# Mutational analysis of a nanobody against an Aureimonas BLUF domain protein

The starting design was a nanobody modelled against the strands and an adjacent helix of a BLUF domain-containing protein from Aureimonas. All structures and binding outcomes were computed, and none was checked by experiment.

Target: MLIRLTYASLLAHDCGPTCINDIVALSAPANQSRGITGVLAVDGERVLQILEGPKEAVVQLYEHIRKDDRHHGVVELDRAIIKAPHFEAWGMVKRSMADAVMLSETL

Starting design: QLQLVESGGGLVQAGGSLRLSCTASGSTYNSGWFRQGPGKEREFVAYIFWLNGFTYYADSVKGRFTISRDNAKNTLYLQMNSLKSEDTAVYYCAARSGYWSDANVWGKGTRVTVSS

The two are predicted to dock like this:
């Protein structure tokens, strides 16, 4: 069963642009191998992330994400059953906040 | 079947204000406003997540537009202040009909024209 999970968080003050790029670059292969795709959007310290994939894999990843010290204030915004992934990119792609909302709530 | 009807559009001078309404025939969940300007693709304007009420805005409208909803009236609002000519568009509301569903429903749109 495939799901989409959306969450918001706030970046730790010592996680700048290099930190964000490292998260995307290091996580993409592992996410792809588990059938997880997604989008990461950052606006200042605000994070919006969308994860799509097998329910068990996405839930397990989300539990690890909640414990990551590079951000705080993690809040789940949405969880939906999906028929197919919406993102075709390598495991994780950085997007603008507007693009991320548009993609997560597509027509 | 969920139906959405937008209202409140019209002609307004630059610097003015309008409030758009989107009335739903039943319960809605995640919902938002989108717009399509002349010769442009439809773009995101504002969104509200049902579970916790978090709101998100396009950069072009931050600080000027406010999304809100009244669950008792099944109505979503967009308060538009400090309007600019580039805000001229057909404004659409969209809402998810079920919490676990990926399906969205769209209204027919309401036209906003901002004159200078």
């Amino acid at each position: 069963m495939l799901i989409r999970l959306t969450y918001a968080s706030l970046l730790a003050h010592d996680c700048g642009p290099t930190c964000i790029n490292d998260i995307v670059a290091l996580s993409a292969p592992a996410n792809q191998s588990r059938g997880i795709t997604g989008v990461l959007a950052v606006d200042g310290e605000r994070v919006l992330q969308i994860l799509e994939g097998p329910k068990e894999a996405v839930v397990q990843l989300y539990e690890h994400i909640r414990k990551d010290d590079r951000h705080h204030g993690v809040v789940e915004l949405d969880r939906a059953i999906i028929k197919a992934p919406h993102f075709e990119a390598w495991g994780m792609v950085k997007r603008s906040m507007a693009d991320a909302v548009m993609l997560s709530e597509t027509l | 079947q969920l139906q959405l009807v937008e209202s409140g559009g019209g002609l307004v001078q630059a610097g003015g204000s309008l409030r758009l309404s989107c009335t739903a025939s039943g319960s809605t969940y995640n919902s938002g406003w989108f717009r399509q300007g002349p010769g442009k693709e439809r773009e995101f304007v504002a969104y509200i997540f049902w579970l916790n009420g978090f709101t998100y805005y396009a950069d072009s409208v931050k600080g000027r537009f406010t999304i809100s909803r009244d669950n008792a009236k099944n109505t979503l609002y967009l308060q538009m202040n400090s309007l600019k000519s580039e805000d001229t568009a057909v404004y659409y509301c969209a809402a998810r009909s079920g919490y676990w569903s990926d399906a969205n429903v769209w209204g027919k749109g309401t036209r906003v024209t901002v004159s200078s």

Numbering ran sequentially along each chain, without an antibody scheme. Binder F49, L51, N52, F54 and Y56 surrounded target L77, while binder F34, F44 and Y47 covered the target helix at A98, V101 and M102. Binder W100 paired its backbone with target I81, and binder K62, R96 and D102 formed salt bridges. Each mutant was made from, and compared with, the best design so far, termed the reference.

(1) Mutations N30→P, Y47→M, Y56→M and S101→T were combined. N30 had hydrogen-bonded to target D78, Y47 had engaged target V101 and E105, Y56 had covered target L48, L77 and M97, and S101 had grazed target A80. The mutant was expected to reduce affinity. It could not be placed reliably, perhaps because two rings and their accompanying hydroxyls were removed along with the asparagine amide.

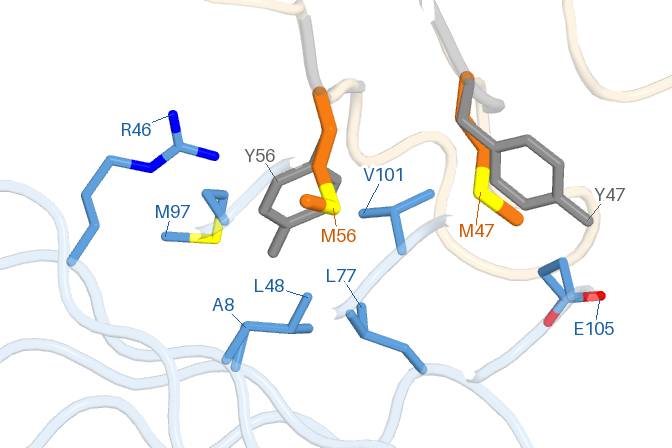
Y56→M and Y47→M are overlaid on the reference pose near target L48, M97, V101 and E105, with old side chains gray, new ones orange and target residues blue. These views use one predicted model apiece and draw its polar contacts as dashes; the text counts only contacts that most of the models share.

(2) F54→M, Y56→H and Y99→R replaced three aromatics. F54 had rested on target A8 and L77, Y56 on the adjoining hydrophobic patch, and Y99 lightly on target R79. Affinity was expected to fall. No dependable pose emerged, though the smaller, more polar histidine may have suited that patch poorly.

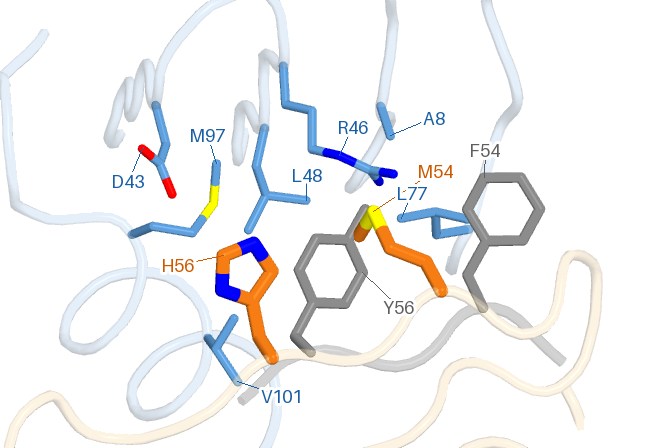
Y56→H and F54→M are shown with target A8, L48, L77 and M97.

(3) N30→D and Y99→F altered a hydrogen-bond partner of target D78 and a marginal neighbour of target R79. The pair was expected to reduce affinity. The binding geometry was uncertain, but aspartate would plausibly repel D78, to which asparagine could donate a hydrogen bond.

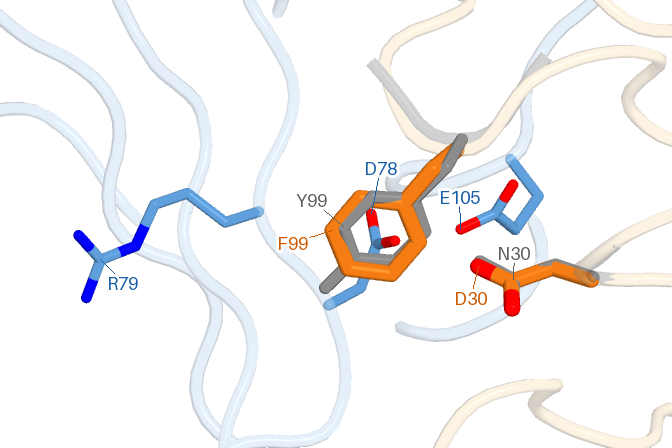
Y99→F and N30→D are overlaid on the reference pose beside target D78 and R79.

(4) This mutant carried W50→K, L51→V and W100→Y. W50 had lacked a steady contact, L51 had touched target L77, and W100 had engaged target R79 and I81. It was expected to enhance affinity and became the reference. V51 still met target L77, and Y100 lay along target R79, A80 and I81, where its smaller ring may have fitted better. The backbone bond and some packing on target L77 and D78 disappeared, so the contacts explained the gain only partly.

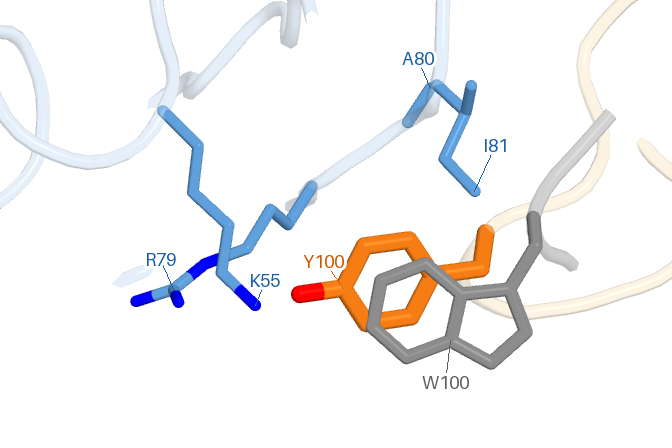
W100→Y is shown with target R79, A80 and I81.

(5) Y29→F, S31→M, S101→V and N104→S changed loosely engaged positions. Y29 had brushed target L77 and D78, S101 target A80, and N104 target E105 and T106, while S31 had no stable partner. Enhanced affinity was predicted, and all four were kept. F29 settled against target D78, binder S104 hydrogen-bonded to target E105, and binder D102 regained its salt bridge with target R4. Any of these could have contributed.

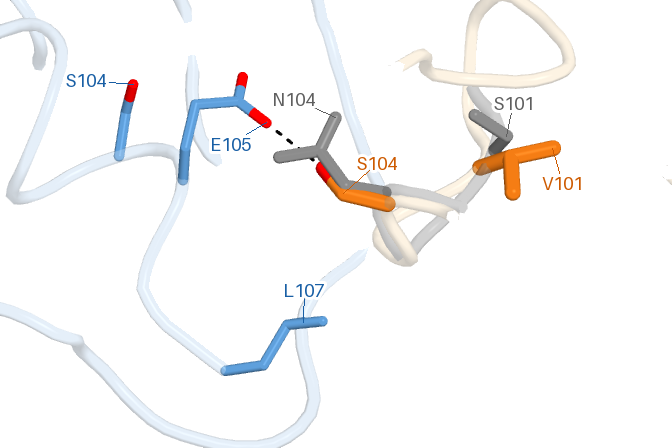
Binder N104→S and S101→V are shown with target S104, E105 and L107.

(6) Of the residues replaced in F54→L, S97→V and G98→Q, only F54 had held a steady contact, with target A8. The set was expected to enhance affinity and was carried forward. L54 lay against target L77, and binder Y100 gained a hydrogen bond to target K55, suggesting a better fit in both regions.

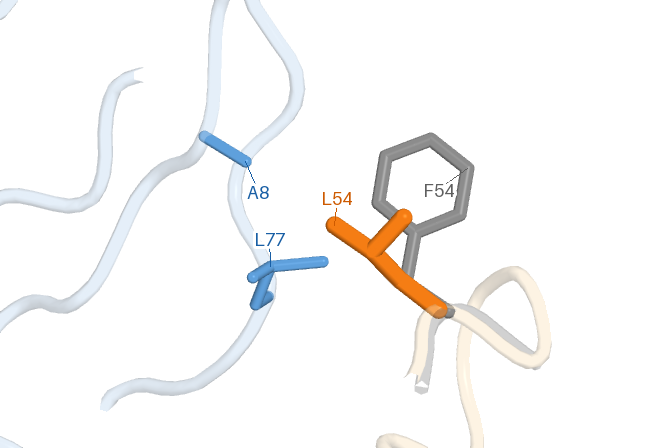
F54→L is shown with target A8 and L77.

(7) F49→L, Y99→E and Y100→L came next. F49 had covered target T6, L48 and L77. Y99 and Y100 had leaned on target R79 and hydrogen-bonded to target E76 and K55, respectively, with Y100 also pairing along the target backbone. Affinity was expected to drop sharply. The pose was unresolved, and loss of aromatic packing was a possible cause.

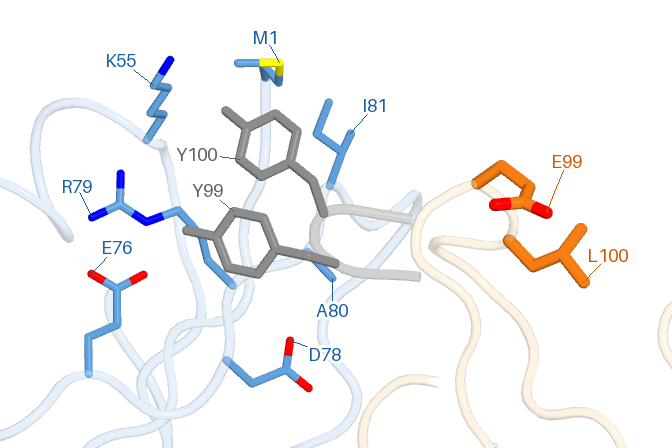
Y100→L and Y99→E are overlaid on the reference pose near target K55, E76, R79 and I81.

(8) Y56→R, R96→S and D102→N were introduced together. Y56 had contacted target R46, L48 and M97, while R96 and D102 had formed salt bridges with target D78 and R4. A large reduction in affinity was predicted, with no reliable placement. Removing both ion pairs while bringing a positive charge near target R46 was probably unfavourable.

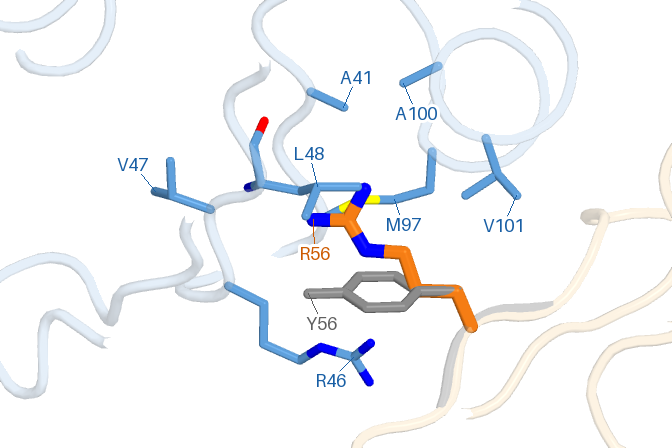
Y56→R is overlaid on the reference pose among target R46, L48 and M97.

(9) F29→W, F49→S, Y99→V and Y100→I affected four rings. F29 had touched target D78, F49 the patch around target L77, and both tyrosines the strand around target R79. The mutant was expected to reduce affinity greatly. Its orientation remained uncertain, but serine would probably leave the hydrophobic patch poorly covered.

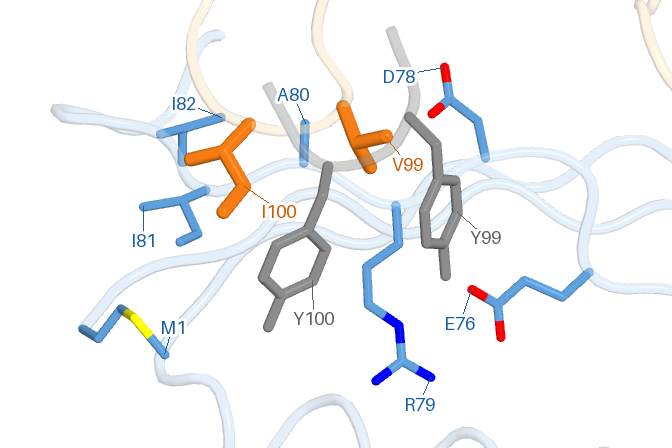
Y100→I and Y99→V are overlaid on the reference pose along target E76, R79 and I81.

(10) Y99→P, Y100→W and V101→S replaced the hydrogen-bond partners of target E76 and K55 and a valine skimming target A80. Much lower affinity was expected. W100 retained backbone bonds to target R79 and I81, but both side-chain hydrogen bonds vanished and P99 scarcely reached R79. Those losses, or proline's constraint on the loop, may have been responsible.

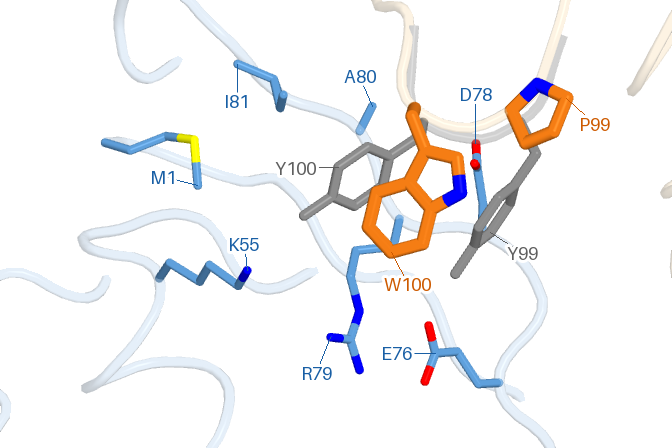
Y100→W and Y99→P are shown with target K55, E76, R79 and I81.

(11) N52→L was paired with R96→K. N52 had grazed target V75 and L77, and R96 had bridged to target D78 near the like-charged target R4. Predicted affinity was essentially unchanged, and the reference stayed. L52 packed against target V75, while K96 kept both charge interactions and reached target E105. The mutations may have been neutral or offset each other.

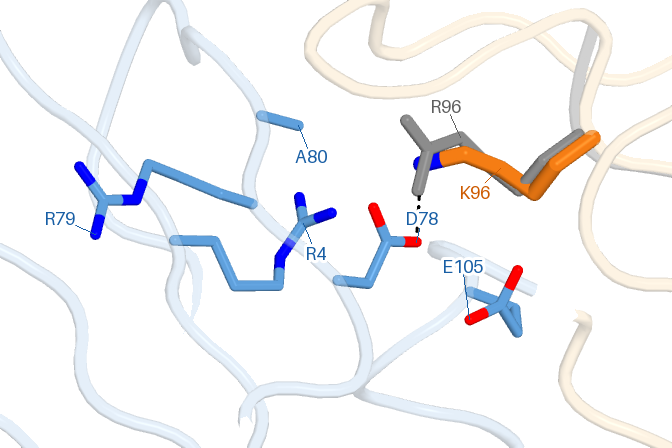
R96→K is shown with target R4, D78 and E105.

(12) In F49→Y and D102→W, the phenylalanine had covered target T6, L48 and L77, and the aspartate had paired with target R4 and touched target I82. These mutations were expected to reduce affinity. Y49 retained only target L77, and W102 lay on target R4 and A80, apparently a poor exchange for broader packing and a salt bridge.

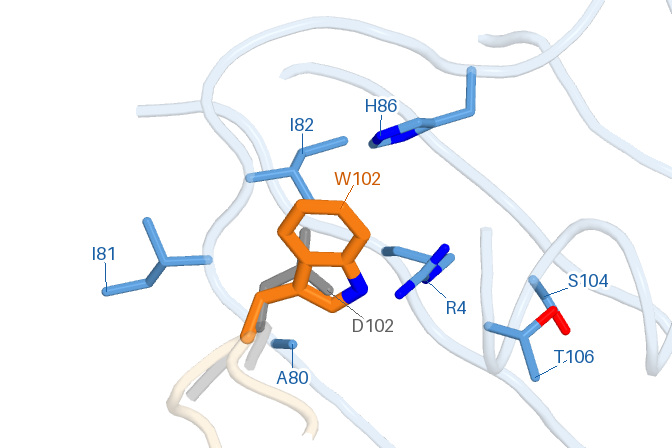
D102→W is shown with target R4, A80 and I82.

(13) N52→L was combined with Y99→K. N52 had only brushed target V75 and L77, whereas Y99 had engaged target E76 and R79. Expected to enhance affinity, this mutant became the reference. L52 packed against target V75 and binder W106 against target L107, although K99 made little contact and binder Y100 lost its bond to target K55 and its packing on target I81. The new hydrophobic contacts may have outweighed the losses, but neither mutation was tested alone.

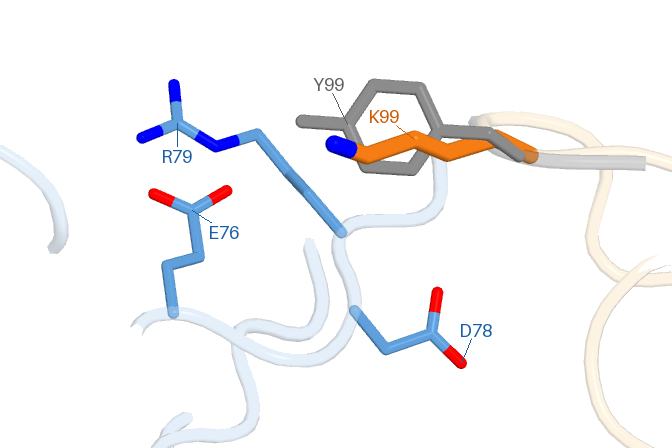
Y99→K is shown with target E76, D78 and R79.

(14) R96→S, K99→F and S104→K followed. R96 had paired with target D78, K99 had skimmed target E76 and R79, and binder S104 had hydrogen-bonded to target E105. Predicted affinity fell steeply. F99 gained packing on target D78 and R79, but the salt bridge and hydrogen bond were gone and K104 approached target R4, probably worsening the charge balance.

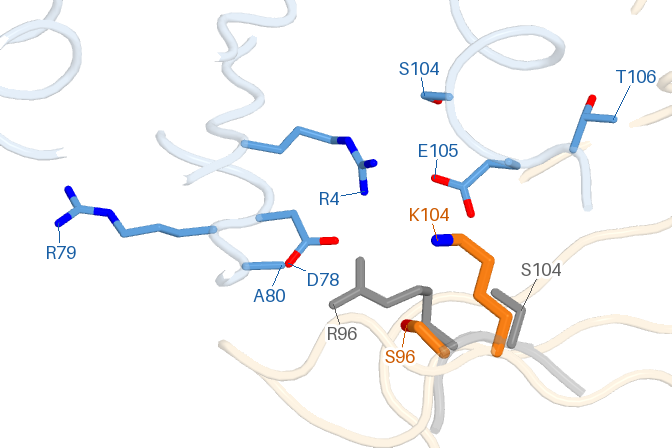
Binder S104→K and R96→S are shown with target R4, D78 and E105.

(15) The mutations were F29→Y, V51→I, R96→K and V97→E. F29 and R96 had contacted target D78, V51 had touched target L77, and V97 had no consistent partner. Together they were expected to reduce affinity. I51 kept its contact, but Y29 loosened and K96 switched its salt bridge to target E105, suggesting a cost in releasing D78.

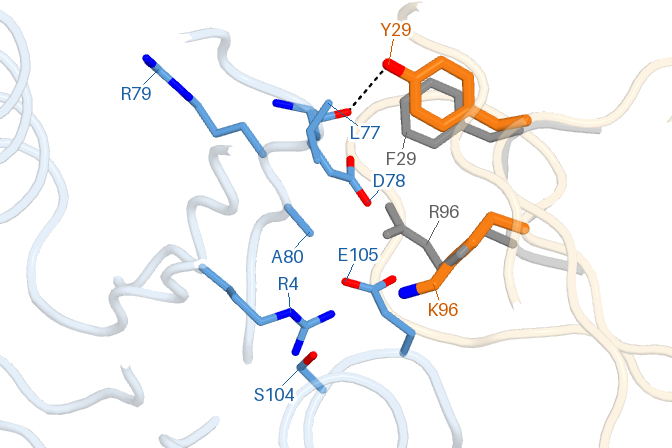
R96→K and F29→Y are shown with target R4, L77, D78 and E105.

(16) F29→Y accompanied V101→T, A103→Y and S104→A. F29 had rested on target D78, V101 had grazed target A80, A103 had lacked a partner, and binder S104 had bonded to target E105. Reduced affinity was expected. Y29 still packed on D78, so the likelier costs were the hydrogen bond that alanine could not make and the lost packing of binder F34 and F49 on target E105 and L48.

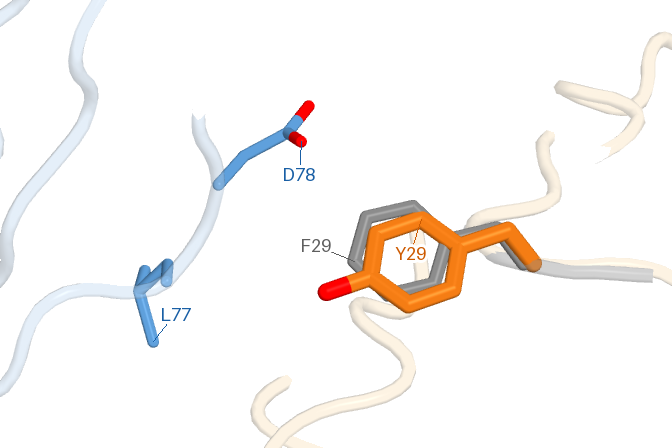
F29→Y is shown with target L77 and D78.

The best design was mutant 13, which accumulated the mutations of mutants 4, 5, 6 and 13. These were expected to enhance affinity greatly over the start, although the interface was modelled with only moderate confidence.

Final design: QLQLVESGGGLVQAGGSLRLSCTASGSTFNMGWFRQGPGKEREFVAYIFKVLGLTYYADSVKGRFTISRDNAKNTLYLQMNSLKSEDTAVYYCAARVQKYVDASVWGKGTRVTVSS

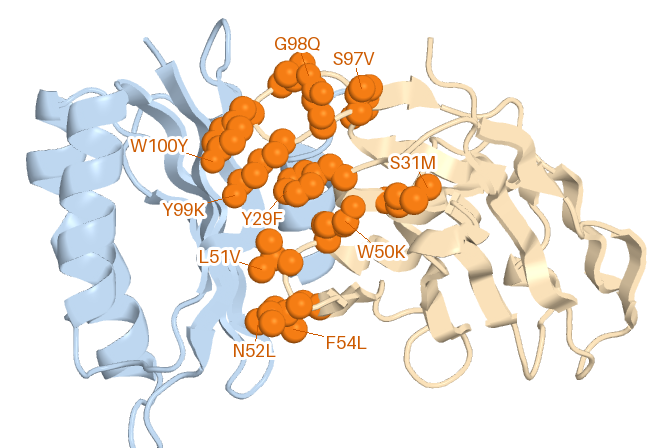
The final complex is shown with the target pale blue, the binder pale orange and side chains differing from the start as orange spheres.

The predictions favoured hydrophobic cover over target L48, V75, L77 and M97, supplied by binder aromatics F49 and Y56 and aliphatic residues at 51, 52 and 54. Binder F34, F44 and Y47 covered the helix, and Y100 paired with the target backbone at R79 and I81. The preferred polar arrangement placed binder N30 and R96, flanked by F29, at target D78, binder D102 at target R4, and a serine at 104 beside target E105, while binder K62 retained its bridge to target D43. Because mutations always came in groups, these preferences remained inferences. The predictions disfavoured sets that removed the rings at binder positions 49, 56 or 100, neutralised 96 or 102, put proline at 30 or 99, or added like charges beside target D78, R4 or R46.